Q: The target is a bacterial YCII-related domain-containing protein: MNEYALIMRHEDGTKIASPEQMQIWMKQTMDWIGSIAAQNKFVSGTGLPFDDALVVHSNNMVTNGPFGEIKETIGGFVIVKAESAHEAAEFAKGCPVLQGEGNTMEVRRIAKNDGTHQKFKRPL

The starting nanobody, numbered sequentially along its chain, is: QVQLQESGGGLVQAGGSLRLSCVASGRSISDSSMVWFRQAPGKERKFVAAIFSGKIIYAESVKGRFTISRDNAKNTVHLQMNSLKPEDTAVYYCHSVQKYDFGAYWGKGTQVTVSS

The two are predicted to dock like this:
């Protein structure tokens, strides 16, 4: 059993939808999370609002955020348990963010502090 | 921050009933995902029942015997457990995923022991 980040990439919903539509999307998202939690496979997550965001660059310049182009900006993520990335991707298919054309869910395995898979493992 | 506190566990004979409560503080559970899990010693935590939005789901092992309900006015979720069996013996945990920040919170658990 591994943990996977399901990363939501979309545009700022507050610029394209009414408050009522935003509530509908949030309710649908909570239902989706609830279905994963009912399988004991939800770990955690957070939304990342598009306001009050900055980007710090390697030269220490600070510019307005969030980072990314329209529909490629990270708007939030959840962490789930799955046996594989393909199982995690099946969970991701249920996310309401995918109702928006061009939006994506990126599936990324979270590194374990138990020495599996990664070259940054602790010494033996 | 959300704090969850379970109560209503105890010792009961097979065929008996218990009612568990999970009281949330800090935030409303309205529209939150609320789930009961249980864990027997040395076993993985297992799903029991969930209530979210307009849906209720039960594990097959408890369907027809357990009933989950939500009281938004008291910020409380209940698990009515009827026809209890020794295999229902476990620590029962309340779990919540909160609206907006997707925070996942666990209660400390309440012990349920079903004797023969």
């Amino acid at each position: 059993m591994n943990e996977y980040a399901l990363i939501m990439r979309h545009e700022d919903g507050t610029k394209i939808a009414s408050p009522e539509q935003m509530q509908i999307w949030m309710k649908q998202t909570m239902d989706w999370i609830g279905s994963i939690a009912a399988q004991n496979k939800f770990v955690s997550g957070t939304g990342l609002p598009f306001d009050d965001a900055l980007v710090v660059h390697s030269n220490n310049m600070v510019t307005n955020g969030p980072f990314g182009e329209i529909k490629e900006t990270i708007g939030g993520f959840v962490i789930v348990k799955a046996e594989s990335a393909h199982e995690a991707a099946e969970f991701a298919k249920g996310c309401p963010v995918l109702q928006g054309e061009g939006n994506t869910m990126e599936v990324r395995r979270i590194a374990k502090n138990d020495g599996t898979h990664q070259k940054f493992k602790r010494p033996l | 921050q959300v704090q969850l506190q379970e109560s209503g566990g105890g010792l009961v004979q097979a065929g008996g009933s218990l009612r568990l409560s999970c009281v949330a503080s800090g935030r409303s559970i309205s529209d939150s995902s609320m789930v009961w899990f249980r864990q027997a010693p040395g076993k993985e935590r297992k799903f029991v029942a969930a209530i979210f939005s307009g849906k209720i789901i039960y594990a097959e092992s408890v369907k027809g015997r357990f009933t989950i309900s939500r009281d938004n006015a008291k910020n409380t979720v209940h698990l009515q457990m009827n026809s209890l069996k020794p295999e229902d013996t476990a620590v029962y945990y309340c779990h919540s995923v909160q609206k907006y920040d997707f925070g996942a919170y666990w209660g400390k658990g309440t012990q349920v022991t079903v004797s023969s």

A: All structures and binding outcomes here are computed predictions, not measurements.

Q: The binder's D31, in CDR1, only grazes target M30. What does D31Y do?

A: The calculation strongly disfavors it, and the mutant has no reliable pose. So faint a contact doesn't explain the loss, though aspartate's size or charge may matter.

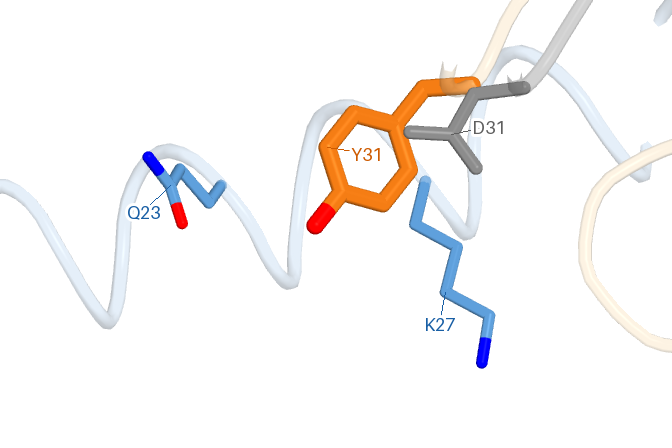
D31Y near target Q23 and K27, with the old side chain gray, the new one orange and target residues blue. The close-ups each come from a single predicted structure, whose polar contacts are dashed; the text counts only contacts that most of the models share.

Q: Binder F52, in CDR2, rests against D31, G34 and S35 of a target helix. What about F52T?

A: The modelled interaction gets much weaker, with no dependable placement. Glycine leaves a flat patch on the helix, which phenylalanine probably covers better than a short, branched threonine.

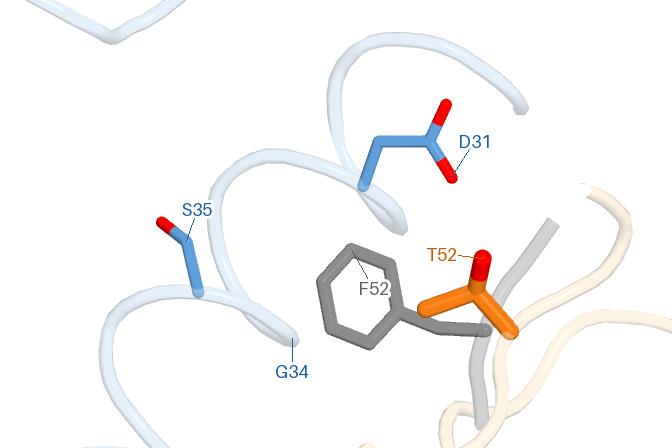
F52T overlaid on the parent's pose, with target D31, G34 and S35.

Q: And S33Q in CDR1, where the serine lightly touches target M30, G34 and A37?

A: It is heavily disfavored by the calculation, and its position is uncertain. There may be room for only a small residue so near the helix.

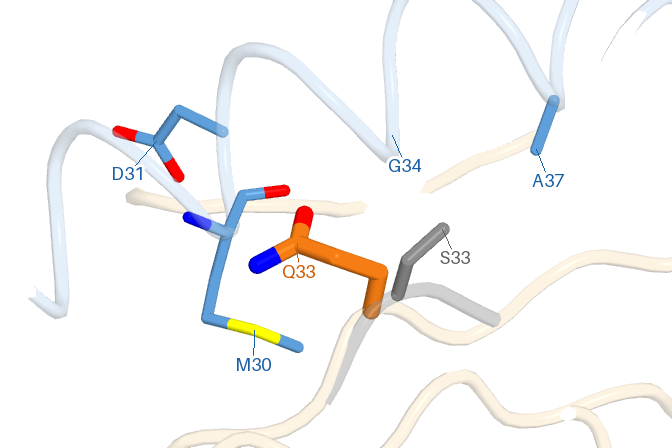
S33Q beside target M30, D31, G34 and A37.

Q: F52Y adds a hydroxyl to the binder's ring over target D31, G34 and S35. How does it fare?

A: Predicted binding weakens sharply, and no clear pose emerges. The site seems to need phenylalanine's particular fit, perhaps leaving the hydroxyl no space or partner.

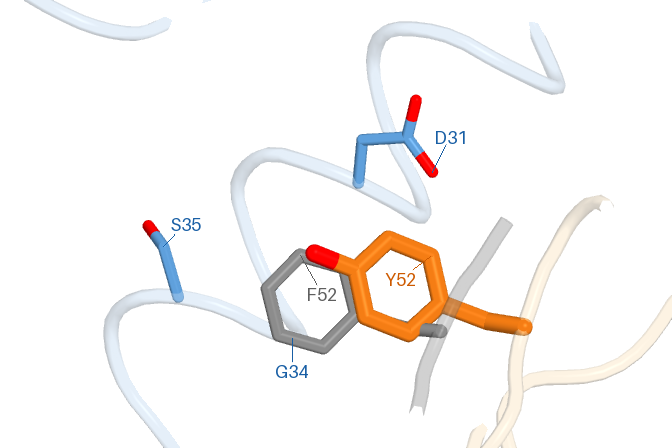
F52Y with target D31, G34 and S35.

Q: In CDR3, binder K99 lies against target M26 and M30. What happens with K99Y?

A: The modelled interaction gets weaker, and the pose is unreliable. Lysine's flexible stem may settle along the methionines more easily than a rigid ring.

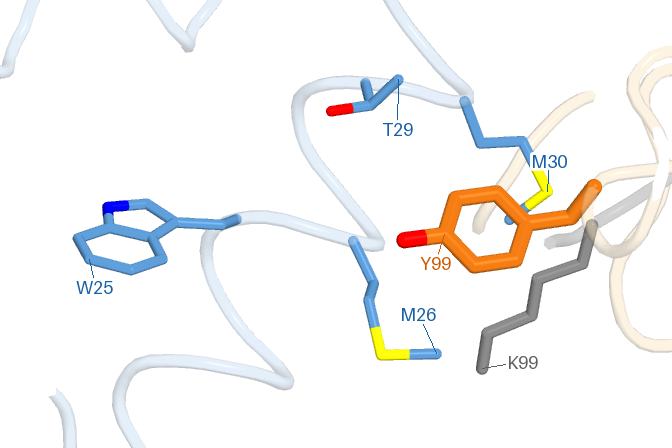
K99Y near target W25, M26, T29 and M30.

Q: Binder S53, in CDR2, hydrogen-bonds to target D31. What does S53T change?

A: The prediction is about level, so the parent stays. Threonine keeps that bond and adds one involving the backbone, suggesting that the extra methyl is merely tolerated.

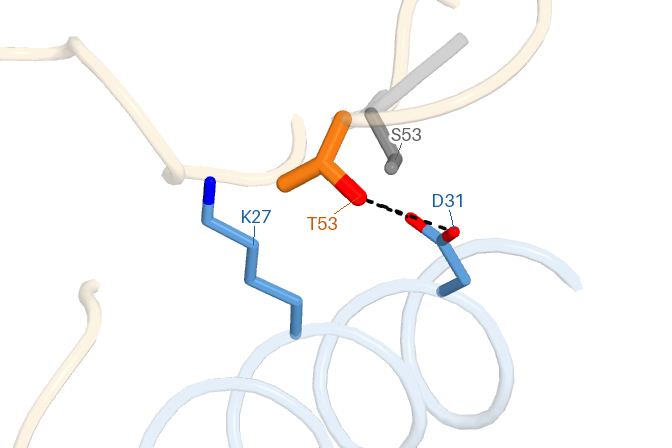
S53T with target K27 and D31.

Q: What about Q98M in CDR3, where the glutamine just brushes target M30?

A: The calculation favors it, and this mutant becomes the parent. Methionine also only brushes M30, so the contacts don't explain the gain.

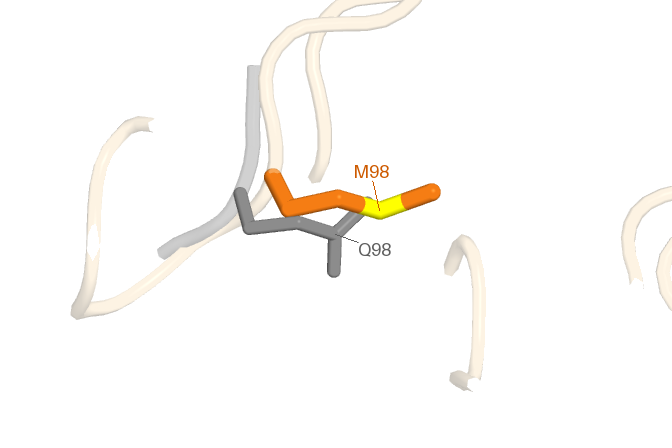
Q98M, with no target residue close enough to be drawn.

Q: Binder F102, in CDR3, nestles among the target's helical M26, M30 and I33 and its strand residues G45 and T46. Does F102I suit that spot?

A: The modelled interaction is far weaker, without a trustworthy pose. Isoleucine is hydrophobic too, but probably cannot span helix and strand as the ring does.

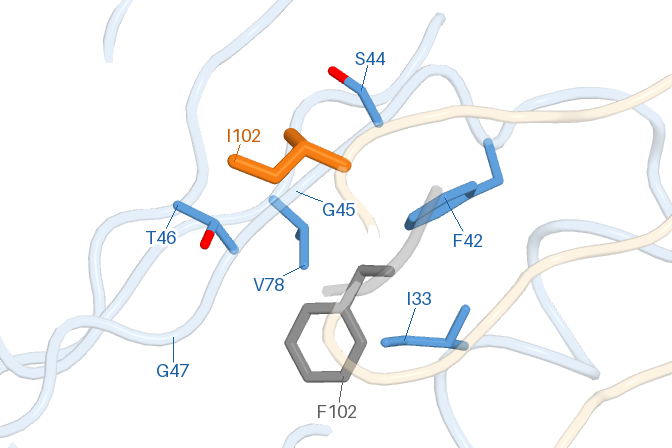
F102I overlaid on the parent's pose, with target I33, F42, S44–G47 and V78.

Q: How does S33D do, replacing the binder's serine that skims target M30, G34 and A37?

A: It is strongly disfavored and cannot be placed with confidence. Like glutamine, aspartate is larger than serine, so crowding could explain both results.

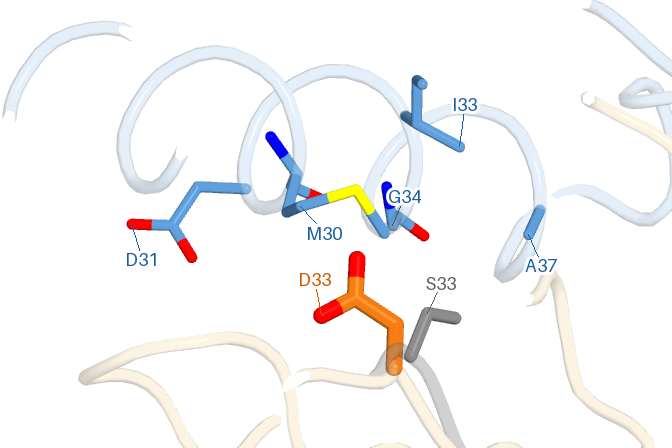
S33D overlaid on the parent's pose, with target M30, D31, I33, G34 and A37.

Q: And F102S, at the binder's ring between target M26, M30, I33, G45 and T46?

A: Predicted binding falls steeply, leaving the pose unresolved. A small polar residue would presumably leave this largely hydrophobic hollow unfilled.

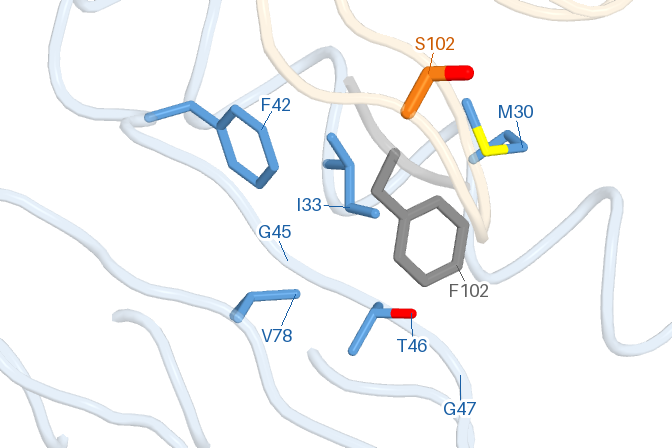
F102S overlaid on the parent's pose, with target M30, I33, F42, G45–G47 and V78.

Q: Suppose F52Y, G54R and D101Y come together. Binder F52 covers target D31 and G34, G54 in CDR2 grazes target D31, and D101 in CDR3 grazes target G45 and T46.

A: The calculation heavily disfavors the combination and finds no reliable pose. F52Y alone may be enough to explain this, so the other two cannot be judged.

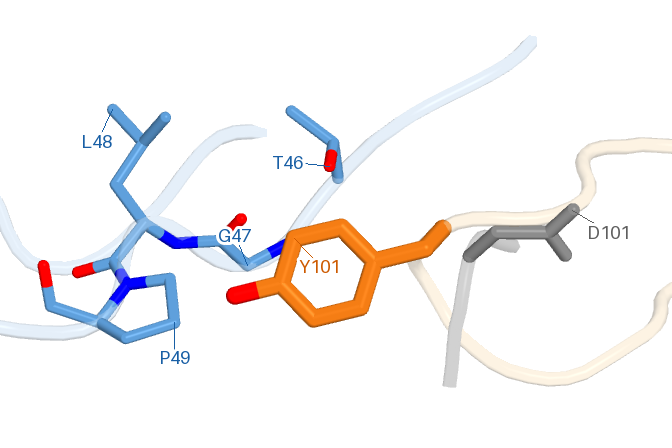
D101Y overlaid on the parent's pose, with target T46, G47, L48 and P49.

Q: What of F52Y, S53R and F102M? Binder F52 covers target D31 and G34, S53 bonds to that aspartate, and F102 fills the hollow by target M30 and I33.

A: The modelled interaction gets much weaker, with uncertain placement. F52Y is again present, so the effects of arginine and methionine remain unknown.

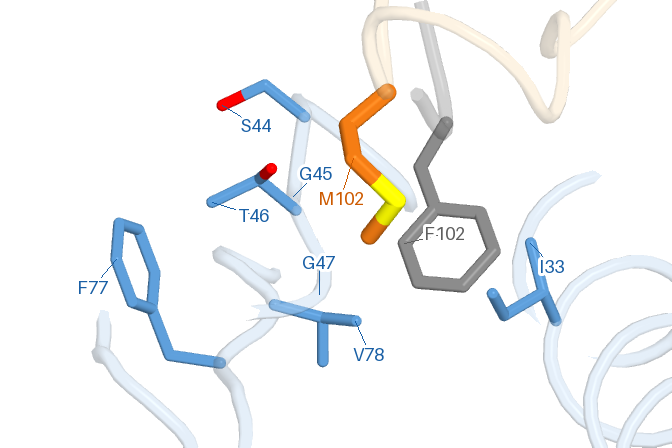
F102M overlaid on the parent's pose, with target I33, S44–G47, F77 and V78.

Q: The binder's own D31 lightly touches target K27 and M30 in this parent. What does D31N do?

A: It is disfavored by the calculation. Asparagine keeps only the faint M30 contact. Since it is similar in size but neutral, aspartate's attraction to K27 may be useful, which also fits the tyrosine result.

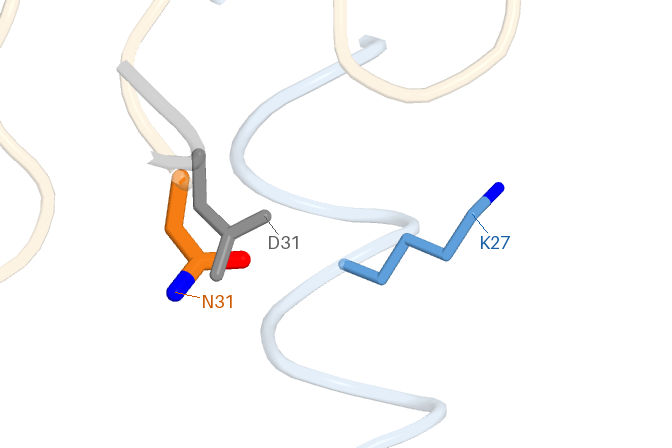
D31N with target K27.

Q: Consider F52L, S53G and F102T. These replace the binder's ring on target D31 and G34, its serine bonded to that aspartate, and its ring between helix and strand.

A: Predicted binding is far weaker, and no pose is dependable. Losing both rings is a plausible cause, but the three effects cannot be separated.

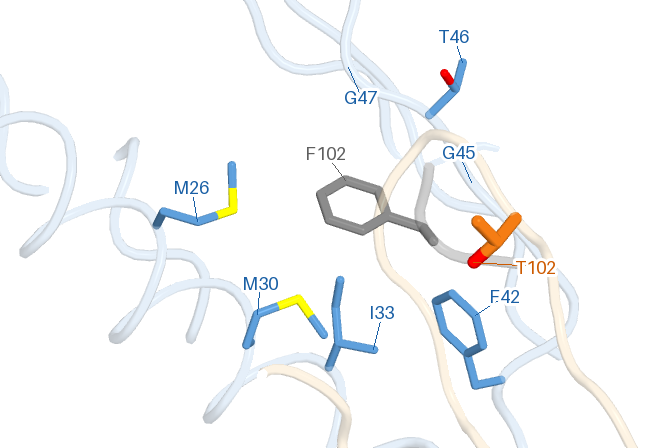
F102T overlaid on the parent's pose, with target M26, M30, I33, F42 and G45–G47.

Q: How about F102Y, where the binder's phenylalanine meets target M26, M30, I33, G45 and T46?

A: The modelled interaction is essentially unchanged, and the parent is kept. Tyrosine retains those contacts and also reaches target T29. The aromatic ring seems to be what counts here.

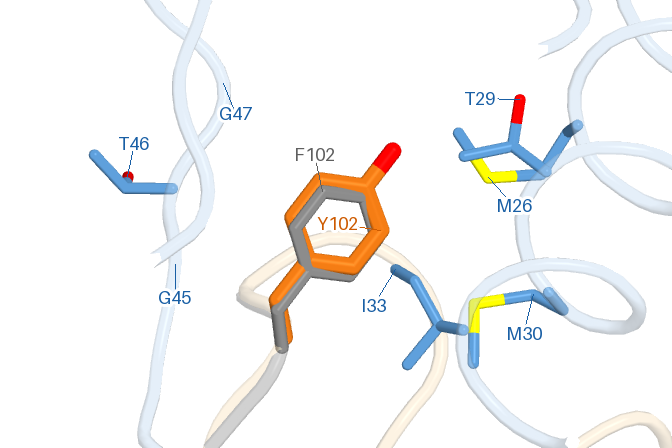
F102Y with target M26, T29, M30, I33 and G45–G47.

Q: Binder D101 makes only glancing contact with target G45 and T46. What comes of D101H?

A: The calculation strongly disfavors it, and the pose is unclear. The contacts don't explain why, though aspartate might help shape the loop that presents F102.

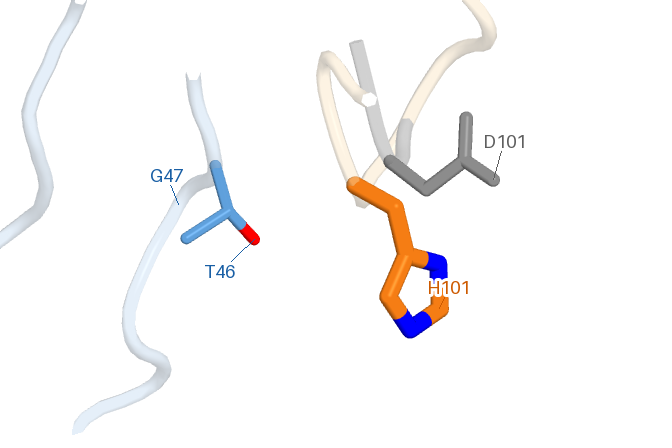
D101H overlaid on the parent's pose, with target T46 and G47.

Q: What about S53N, G54I and I57L, all in CDR2? Binder S53 hydrogen-bonds to target D31, G54 grazes it, and I57 has no lasting target contact.

A: The modelled interaction gets stronger, and all three pass into the new parent. N53 keeps the bonds to target D31 and lies against target K27, I54 adds a backbone hydrogen bond to that aspartate, and L57 still makes no steady contact. Elsewhere, binder S33 bonds to the backbone of target M30, and framework F37 meets target A38. The loop may sit better on the helix, but no single mutation can be credited.

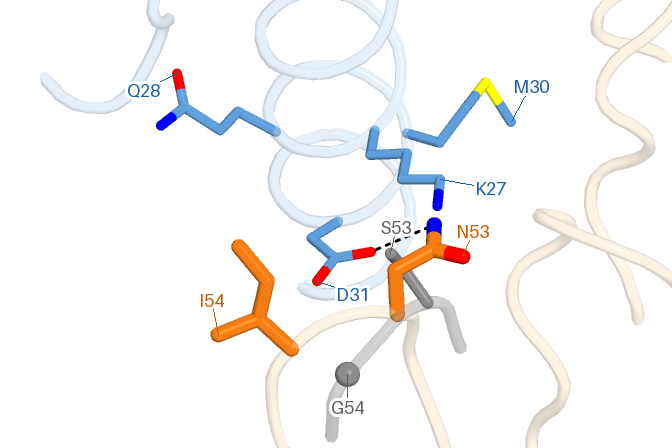
S53N and G54I with target K27, Q28, M30 and D31.

Q: Binder N53 now leans on target K27 and D31 and hydrogen-bonds to the latter. What does N53P do?

A: The calculation strongly favors it, making it the parent. Proline gives up those bonds and presses against target K27 and M30. Binder I54 gains packing with target K27 and Q28, and binder K55 forms a backbone hydrogen bond to target D31. Proline probably stiffens the loop in a shape that suits the helix, outweighing the lost bonds.

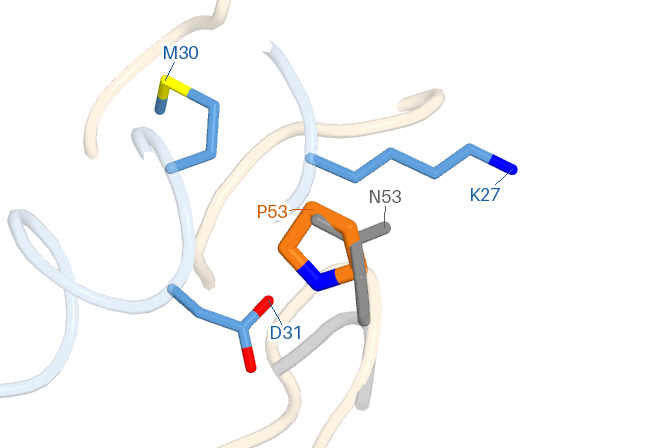
N53P with target K27, M30 and D31.

Q: Which design is best overall?

A: That last mutant, carrying S53P, G54I, I57L and Q98M relative to the start. Its predicted interaction is far stronger, and its interface is confidently modelled: QVQLQESGGGLVQAGGSLRLSCVASGRSISDSSMVWFRQAPGKERKFVAAIFPIKILYAESVKGRFTISRDNAKNTVHLQMNSLKPEDTAVYYCHSVMKYDFGAYWGKGTQVTVSS

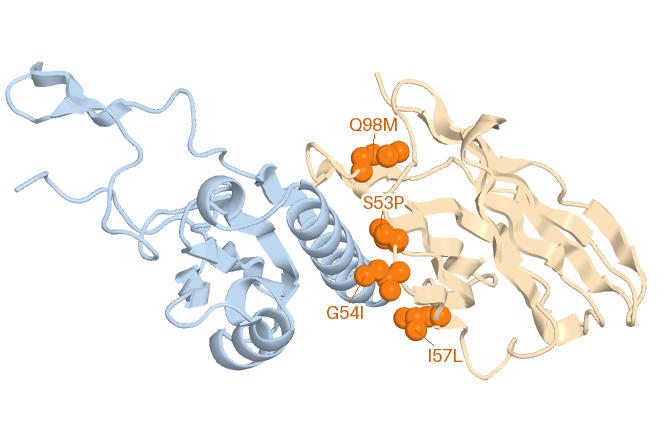
The final complex, target pale blue and binder pale orange, with side chains that differ from the start as orange spheres.

Q: What does this target want from a binder?

A: The predictions favor covering its helix from M26 to A38 and the neighboring strand. Binder position 52 wants phenylalanine over target G34, and position 102 wants phenylalanine or tyrosine between target M30, I33, G45 and T46. In CDR2, proline is favored at 53, with the backbone at 54 and 55 hydrogen-bonding to target D31 and I54 lying against target K27 and Q28.

The calculation also prefers the binder's small serine at 33, aspartates at 31 and 101, lysine at 99 and, for unclear reasons, methionine at 98. Binder V35, F37, F47, V97 and A104 supply further nonpolar packing around target I33, A38, N40 and F42, though none was varied.

The changes to avoid, by these predictions, are shrinking either ring at 52 or 102, adding a hydroxyl at 52, enlarging 33, removing the charge at 31, and introducing tyrosine at 99 or histidine at 101.